Designing a nanobody against archaeal ATP synthase subunit F

The site on subunit F of the archaeal A-type ATP synthase poses a mixed chemical problem. Exposed backbone and charged side chains lie beside hydrocarbon surfaces, so a binder must cover the greasy parts while satisfying any polar groups it takes away from water.

The target sequence is: MAKEQVGNIAVVGERALVLGFRLIGVENSFMAEGKKGVEKLLELYKSKKYSLIMASENIKSDMDRKMLDTIETSTNPLVVFIPLPGGKEEESVSELAKRILGVDISG

The starting nanobody is: EVQLVESGGGLVQPGGSLTLSCAASGFTFSLSRMAWYRQAPGKKRELVAGITVGGGTSYMDSVKGRFTISRDNAKNSVYLQMNSLRAEDTAVYYCARHTVSLRGQKFYIHWGQGTLVTVSS

A model of the two together, with the target as the first chain:
């Protein structure tokens, strides 16, 4: 009934974010921050290798507006900006991933 | 099987309002990120709004302040309240489910069939 689209996942961001995602099984996780984080995000975006890119929200603040508008409306890849763990609530990367993306326990 | 059934589309005048609904089944709804996409004739499908498992929302810039995404986990439903509609909002609107398989490291999007929204005088 519903049509399905499937693809690969990448993560880019600070050390804590990347190590947390690697712990839960996301192998294509790249440490990069600031301007180098923007460069890596754009590299991953343009590579066409991934359907989902999860990027630290801090990278968002270093992007120019036109590039951000392009990325935020993209459907392939989908780019989701992820706040760092440890805001007002203590939250592991696993809990953050579940809250933002969900986990499909059937597959 | 994953099923996503949209409803609530129709013809509306500029400045009007519509509420889109999406009834979901075939997966654990409360554990999935949900989204609304739209596709206007001759244009690429674009992400309009998303709502996380925890209830956090996001919107494309052109709809901020006018559209509101919400979910009701008890009813396995996601909604898009559309206010102050403009001709540029004319599109087929799709309900979508986002999920990640931890072991396969795969991202899935499941699409509904879409509901047509026409904003015209």
């Amino acid at each position: 009934m519903a049509k399905e689209q499937v693809g690969n996942i990448a993560v880019v961001g600070e050390r804590a974010l990347v190590l947390g995602f690697r712990l839960i099984g996301v192998e294509n996780s790249f440490m990069a921050e600031g301007k180098k984080g923007v460069e890596k995000l754009l590299e991953l975006y343009k590579s066409k290798k991934y359907s989902l890119i999860m990027a630290s929200e801090n990278i968002k603040s270093d992007m120019d507006r036109k590039m951000l508008d392009t990325i935020e409306t993209s459907t392939n890849p989908l780019v989701v900006f992820i706040p760092l763990p440890g805001g007002k609530e203590e939250e592991s990367v696993s809990e953050l991933a579940k809250r933002i993306l969900g986990v499909d326990i059937s597959g | 099987e994953v099923q996503l059934v949209e409803s609530g589309g129709g013809l509306v005048q500029p400045g009007g309002s519509l509420t889109l609904s999406c009834a979901a089944s075939g997966f654990t709804f409360s554990l999935s990120r949900m989204a609304w996409y739209r596709q206007a004739p001759g244009k690429k499908r674009e992400l309009v709004a998303g709502i996380t498992v925890g209830g956090g929302t996001s919107y494309m810039d052109s709809v901020k302040g006018r559209f509101t995404i919400s979910r009701d986990n008890a009813k396995n439903s996601v909604y898009l309240q559309m206010n102050s509609l403009r001709a540029e909002d004319t599109a087929v609107y799709y309900c979508a489910r986002h999920t990640v398989s931890l072991r396969g490291q795969k991202f899935y999007i499941h699409w509904g069939q879409g509901t047509l929204v026409t904003v015209s005088s």

Every structure and change in binding here comes from computation, not from laboratory measurement. Each variant makes one or more replacements in the template, meaning the best nanobody so far.

Binder Tyr108, in the CDR3 loop, lies against target Glu4 and Val6. What happens to binding with Y108K? It is predicted to weaken. The lysine keeps the Val6 contact and forms a salt bridge with Glu4, but other contacts disappear, including the hydrogen bond from binder His110 to that same glutamate. In this setting, the new charge pair may not repay the disturbance.

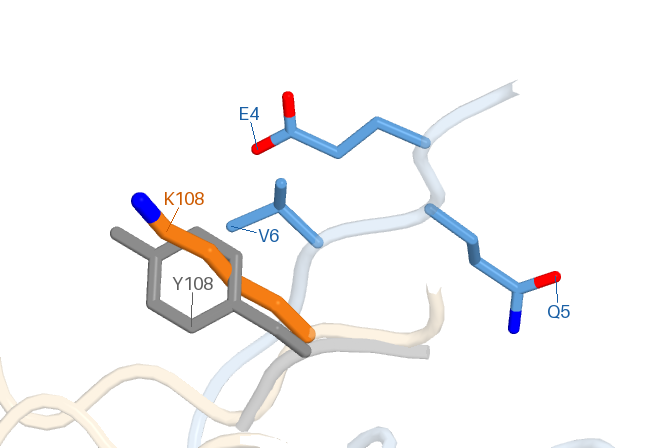
Y108K beside target Glu4, Gln5 and Val6, with the old side chain gray, the new one orange and target residues blue. Only one of the repeated predictions is pictured each time, with dashes for its possible hydrogen bonds; the text goes by what most predictions agree on, which may be fewer bonds.

Binder His110, also in CDR3, touches target Glu4 and hydrogen-bonds to it. What is the net effect of H110Q? A predicted loss in binding. Glutamine still touches Glu4 but makes no hydrogen bond, perhaps because its flexible amide is poorly placed.

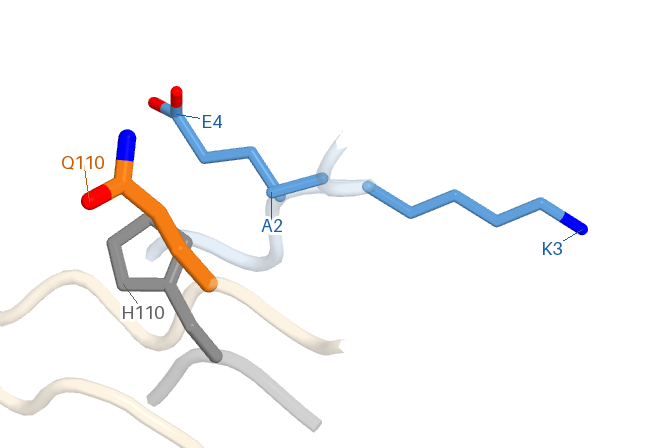
H110Q with target Ala2, Lys3 and Glu4.

Gln105 of CDR3 nestles against target Gly25, Val26 and Glu27, hydrogen-bonding to the backbone of Gly25 and Glu27. Does binding go down after Q105Y? Yes, the predicted drop is large. No reliable bound arrangement emerges, so the reason must be inferred: a phenol ring probably cannot reproduce the amide's hydrogen bonds.

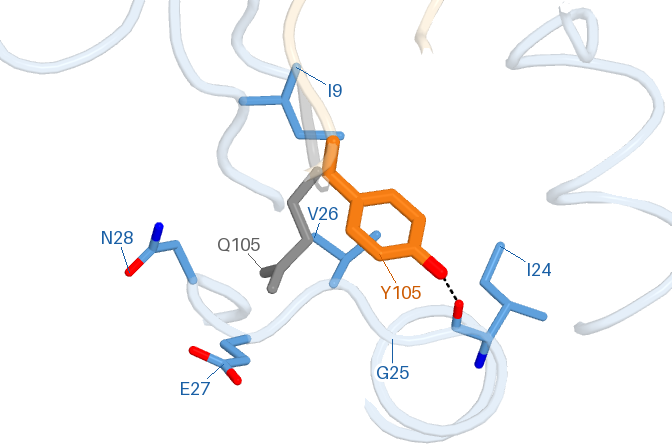
Q105Y with target Ile9 and the stretch from Ile24 to Asn28.

Ser32 of CDR1 only grazes target Leu101 and Gly102. How does S32T rate as a modification? Harmful, according to the prediction. Threonine has no lasting target contact. Elsewhere, binder Trp111 gains a contact with target Gln5, while binder Val2 and Arg97 lose theirs. The local contacts offer no clear explanation.

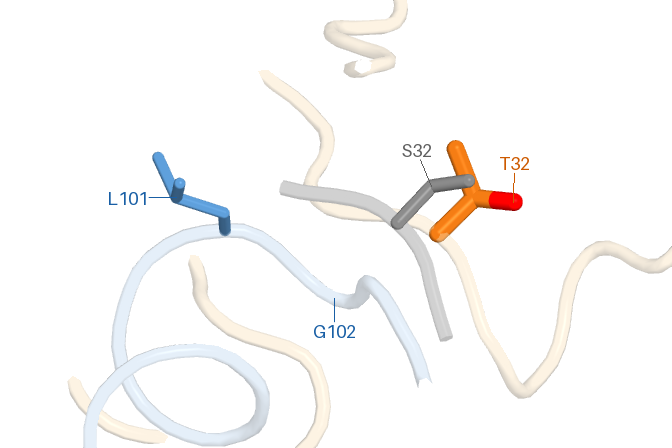
S32T with target Leu101 and Gly102.

The next variant changes binder Ser32 along with two CDR3 residues: Arg97, which forms a salt bridge with target Asp104, and Ile109, which pairs backbone to backbone with target Gln5. Would skipping the combination of S32E, R97D and I109L mean missing a better binder? No, predicted binding declines sharply, and the complex cannot be modelled with confidence. Repulsion between the new aspartate and target Asp104 is plausible, but no single replacement can be blamed.

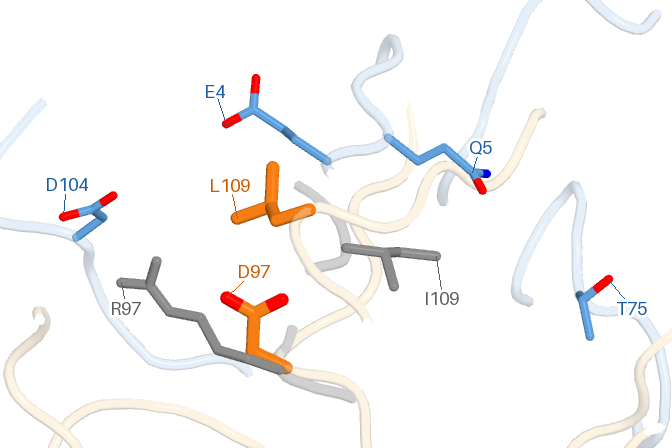
I109L and R97D, laid onto the earlier design's pose, with target Glu4, Gln5, Thr75 and Asp104.

R97W changes only the binder arginine that pairs with target Asp104. Does this variant bind less well than the template? Yes, it is expected to bind far less well. Its position on the target is uncertain. Beyond removing a charge, the rigid indole may distort the base of CDR3.

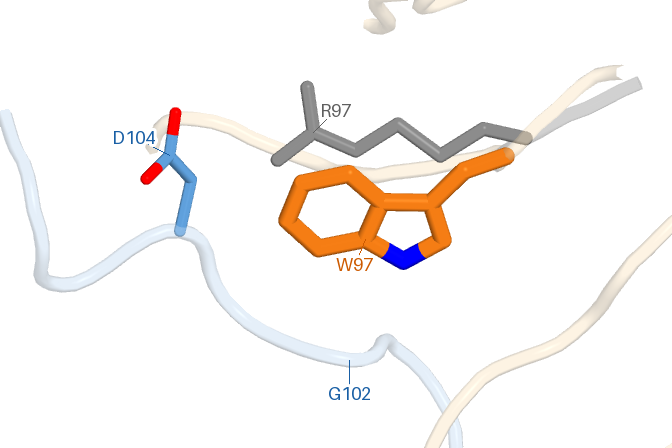
R97W with target Gly102 and Asp104.

Val100 of CDR3 rests on target Ile9 and Leu101. What happens if we choose V100I? Predicted binding is roughly unchanged, so the starting nanobody remains the template. Isoleucine also reaches target Leu52 and Met54 and makes a backbone hydrogen bond with Asp104. There seems to be room for another carbon, but more contacts need not mean a better design.

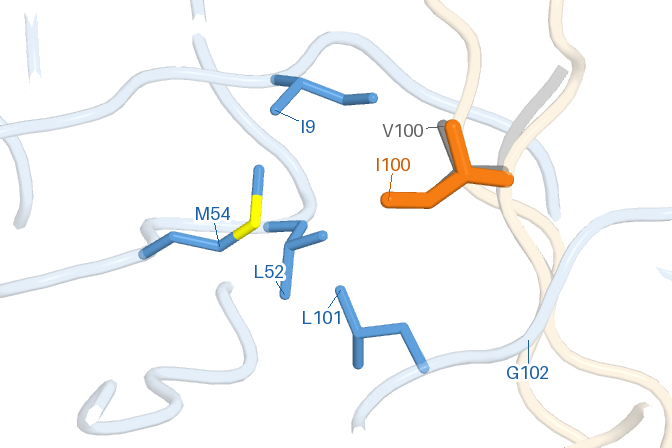
V100I with target Ile9, Leu52, Met54 and Leu101.

Arg33 of CDR1 leans on target Leu101. What is the net effect of R33K? A predicted gain in binding, and this variant becomes the template. Lysine merely brushes target Ile100, but binder Gln105 and Phe107 gain backbone hydrogen bonds to target Ile9 and Ser51, respectively. Binder Asp61 also escapes the like charge of target Asp69, though binder Arg97 loses its salt bridge. The smaller side chain may let the whole nanobody settle differently.

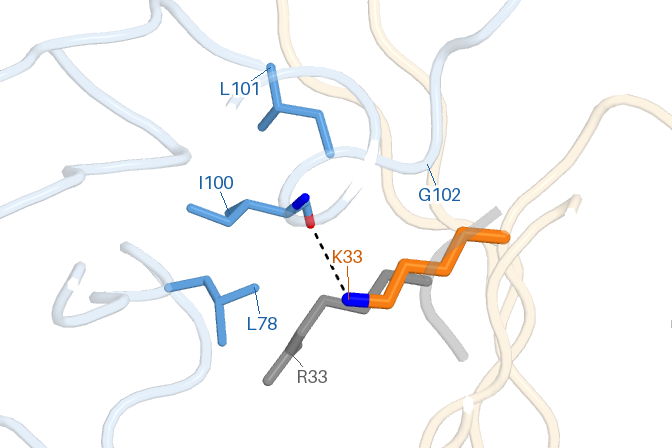
R33K with target Leu78, Ile100, Leu101 and Gly102.

In CDR3, Ser101 has no stable target partner, Lys106 touches target Val6 and Gly7 and hydrogen-bonds to Asn8, and Tyr108 covers target Glu4 and Val6. Does binding fall with S101D, K106E and Y108K together? No, it is predicted to rise, and all three are carried forward. Asp101 likewise finds no partner, Glu106 touches target Val6, and Lys108 lies along target Glu4 and Val6. These contacts do not explain the gain. Since Y108K alone was unfavorable earlier, the new acids may help by balancing the loop's charge.

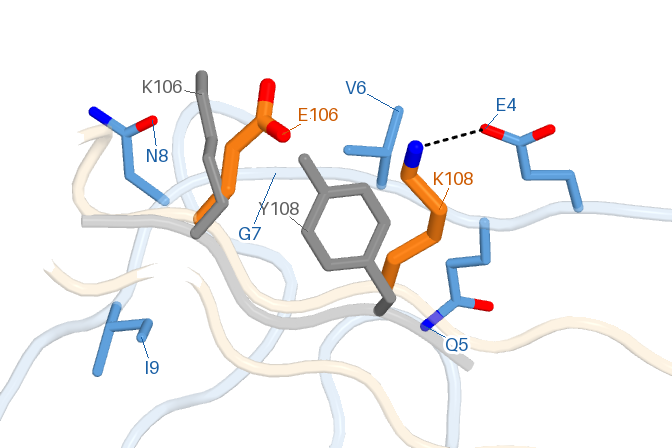
K106E and Y108K with the target strand from Glu4 to Ile9.

Binder His110 now touches target Glu4 without its earlier hydrogen bond. How does H110T rate? Beneficial in the prediction, so it joins the template. Threonine keeps the Glu4 contact, and neighboring framework Trp111 gains one with target Thr75. Unlike glutamine, threonine is short and branched near the backbone, which may favor an extended strand and help seat the tryptophan.

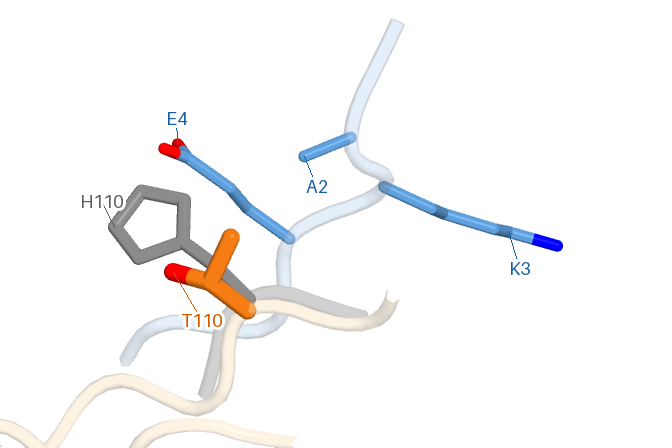
H110T with target Ala2, Lys3 and Glu4.

Binder Val100 now sits against target Leu101 and Val103. Would passing over V100A mean missing a better binder? No, computed binding declines. Alanine scarcely reaches either residue, and binder Trp111 leaves target Thr75. Given that isoleucine was tolerated, this hydrophobic patch seems to need at least the bulk of valine.

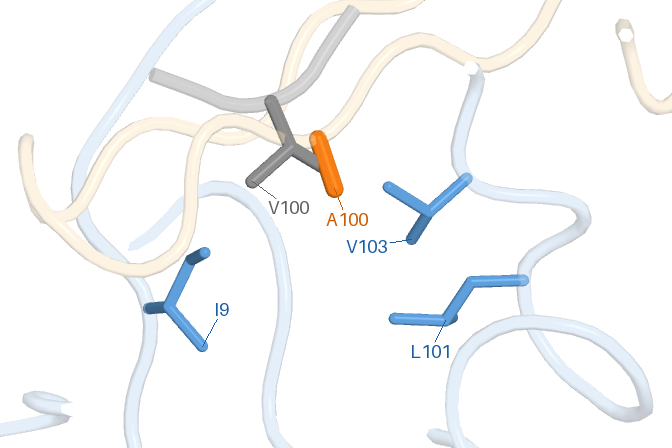
V100A with target Ile9, Leu101 and Val103.

Binder Gln105 hydrogen-bonds to the backbone of target Gly25 and Glu27, while its own backbone pairs with target Ile9. Does Q105M bind less well than the template? Yes, far less well, as modelled. Methionine keeps the backbone pairing and touches target Gly25 and Val26, but the side-chain hydrogen bonds are gone. Similar length apparently cannot substitute for the amide.

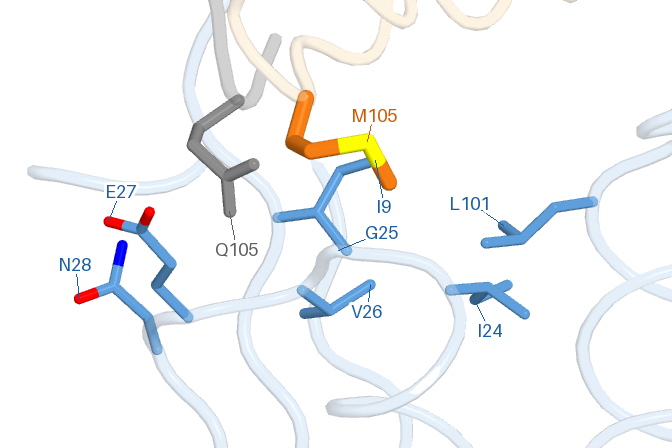
Q105M with target Ile9, Gly25, Val26 and Glu27.

Glycine removes that same binder side chain from the target's Gly25 to Glu27 loop altogether. What happens to binding with Q105G? It is predicted to become much weaker. Only the backbone bond to target Ile9 survives at this position, and new contacts from binder Lys33 and Leu102 do not compensate. All three replacements of Gln105 point to the value of its amide.

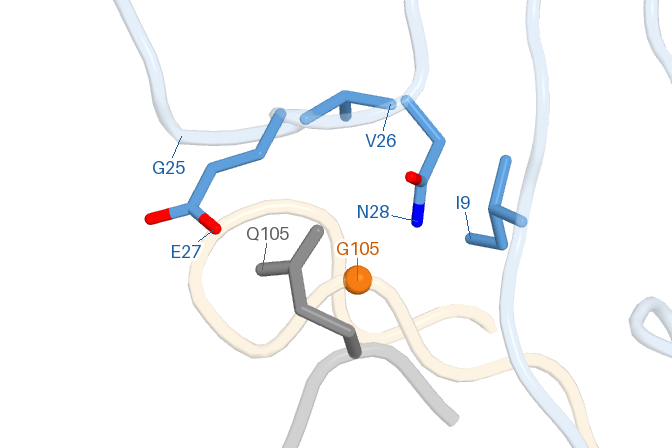
Q105G with target Ile9 and Gly25 to Asn28.

Leu102 of CDR3 makes a hydrophobic contact with target Val103. What is the net effect of L102R? A large predicted loss. Arginine finds no consistent target contact, probably because its charged tip prefers water to this nonpolar surface.

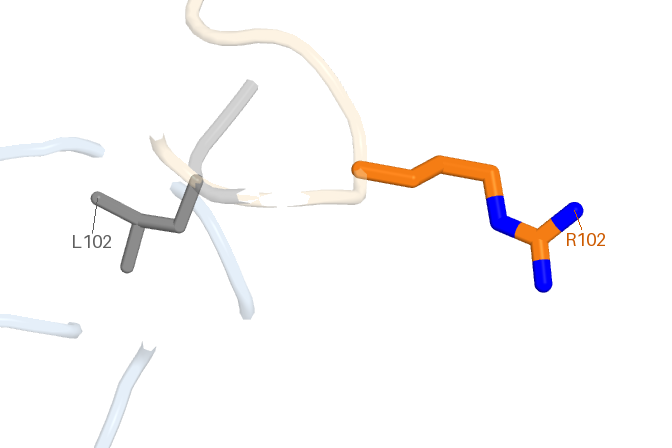
L102R, with the old binder laid onto the new pose and no target residue close enough to draw.

In the current template, binder Lys108 touches target Glu4 and Val6 and forms a salt bridge with Glu4. Does binding go down when K108Y restores the tyrosine? Yes, it is predicted to go down. Tyrosine touches both residues but cannot form the salt bridge, and binder Trp111 loses target Thr75. The preference is the reverse of that in the starting nanobody, suggesting that lysine's value depends on the replacements around it.

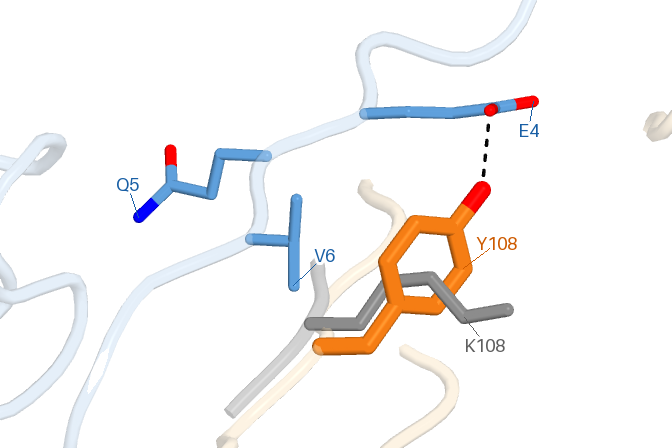
K108Y with target Glu4, Gln5 and Val6.

Binder Thr110 rests against target Glu4. How does T110Y rate? Harmful to predicted binding. Tyrosine reaches target Ala2 as well as Glu4, and the binder's N terminus gains contacts, but binder Trp111 again parts from target Thr75. The large ring may shift the strand out of its better position.

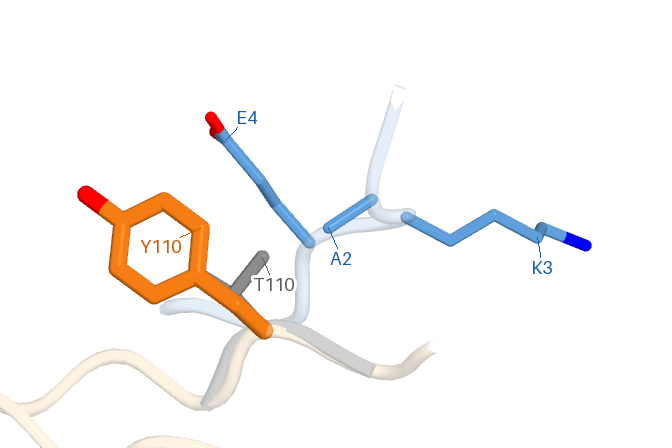
T110Y with target Ala2, Lys3 and Glu4.

Binder Lys33 skims target Ile100, while binder Lys108 and Thr110 both meet target Glu4. Would omitting the variant with K33V, K108V and T110K mean missing a better binder? No, predicted binding falls steeply. Val33 touches target Leu101, and Val108 and Lys110 both touch target Glu4, but the salt bridge is lost. Binder Asp61 also approaches the like charge of target Glu72. Either change could contribute, and the three replacements cannot be judged separately.

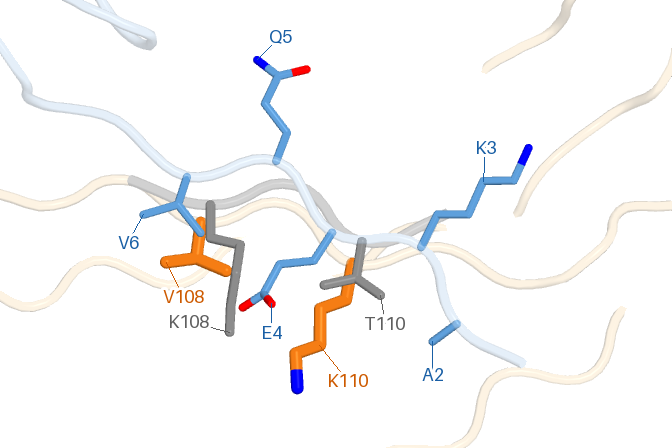
K108V and T110K with target Ala2 through Val6.

L102Y puts an aromatic ring where the binder's leucine meets target Val103. Does this variant bind less well than the template? Yes, the predicted loss is large. Tyrosine makes no sustained target contact, and binder Gln105 loses its hydrogen bond to the backbone of target Glu27. Taken with the arginine result, this suggests a spot suited to a compact aliphatic side chain.

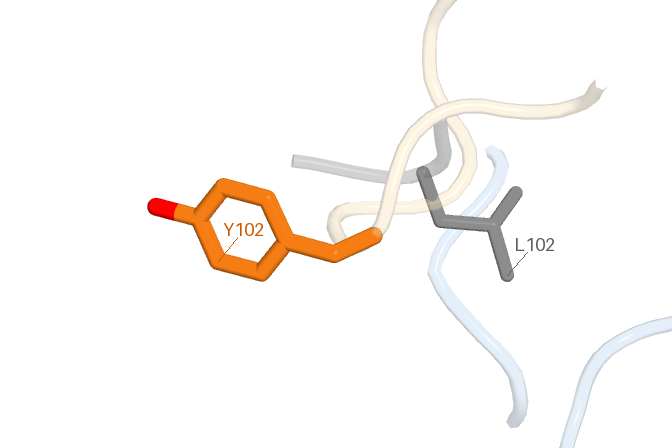
L102Y, with the old binder laid onto the new pose and no target residue near enough to show.

The best design overall carries R33K, S101D, K106E, Y108K and H110T. It is predicted to bind far better than the starting nanobody, and its interface is modelled with confidence.

Its sequence is: EVQLVESGGGLVQPGGSLTLSCAASGFTFSLSKMAWYRQAPGKKRELVAGITVGGGTSYMDSVKGRFTISRDNAKNSVYLQMNSLRAEDTAVYYCARHTVDLRGQEFKITWGQGTLVTVSS

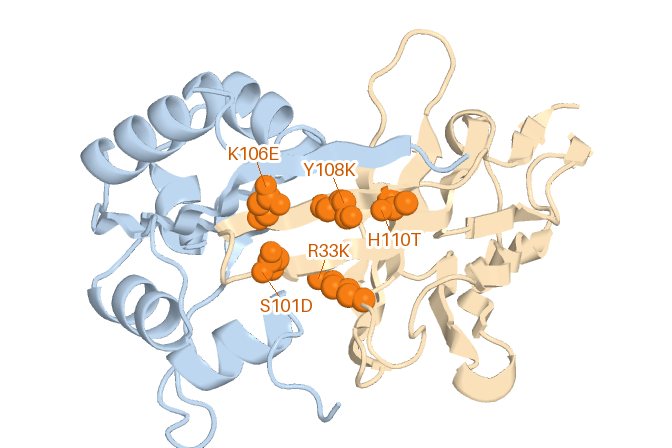
The final complex, with the target pale blue, the binder pale orange and the side chains that differ from the start as orange spheres.

The predictions favor a binder that runs CDR3 as a strand beside the target's N-terminal strand. Binder Gln105, Phe107, Ile109 and Trp111 pair through their backbones with target Ile9, Gly7, Gln5 and Lys3, respectively. Binder position 105 calls for glutamine, whose amide satisfies the backbone of target Gly25 and Glu27. Binder Phe107, never varied here, covers target Ile9, Leu52 and Leu78. Against target Leu101 and Val103, the preferred binder side chains are aliphatic: valine or isoleucine at 100 and leucine at 102.

Around this core, the predictions favor lysine at binder position 33 and threonine at 110. Lysine at 108, facing target Glu4, is favored in the later designs that also carry Asp101 and Glu106. They disfavor removing the amide at 105, shrinking 100 to alanine, placing arginine or tyrosine at 102, and introducing a bulky ring at 97 or 110.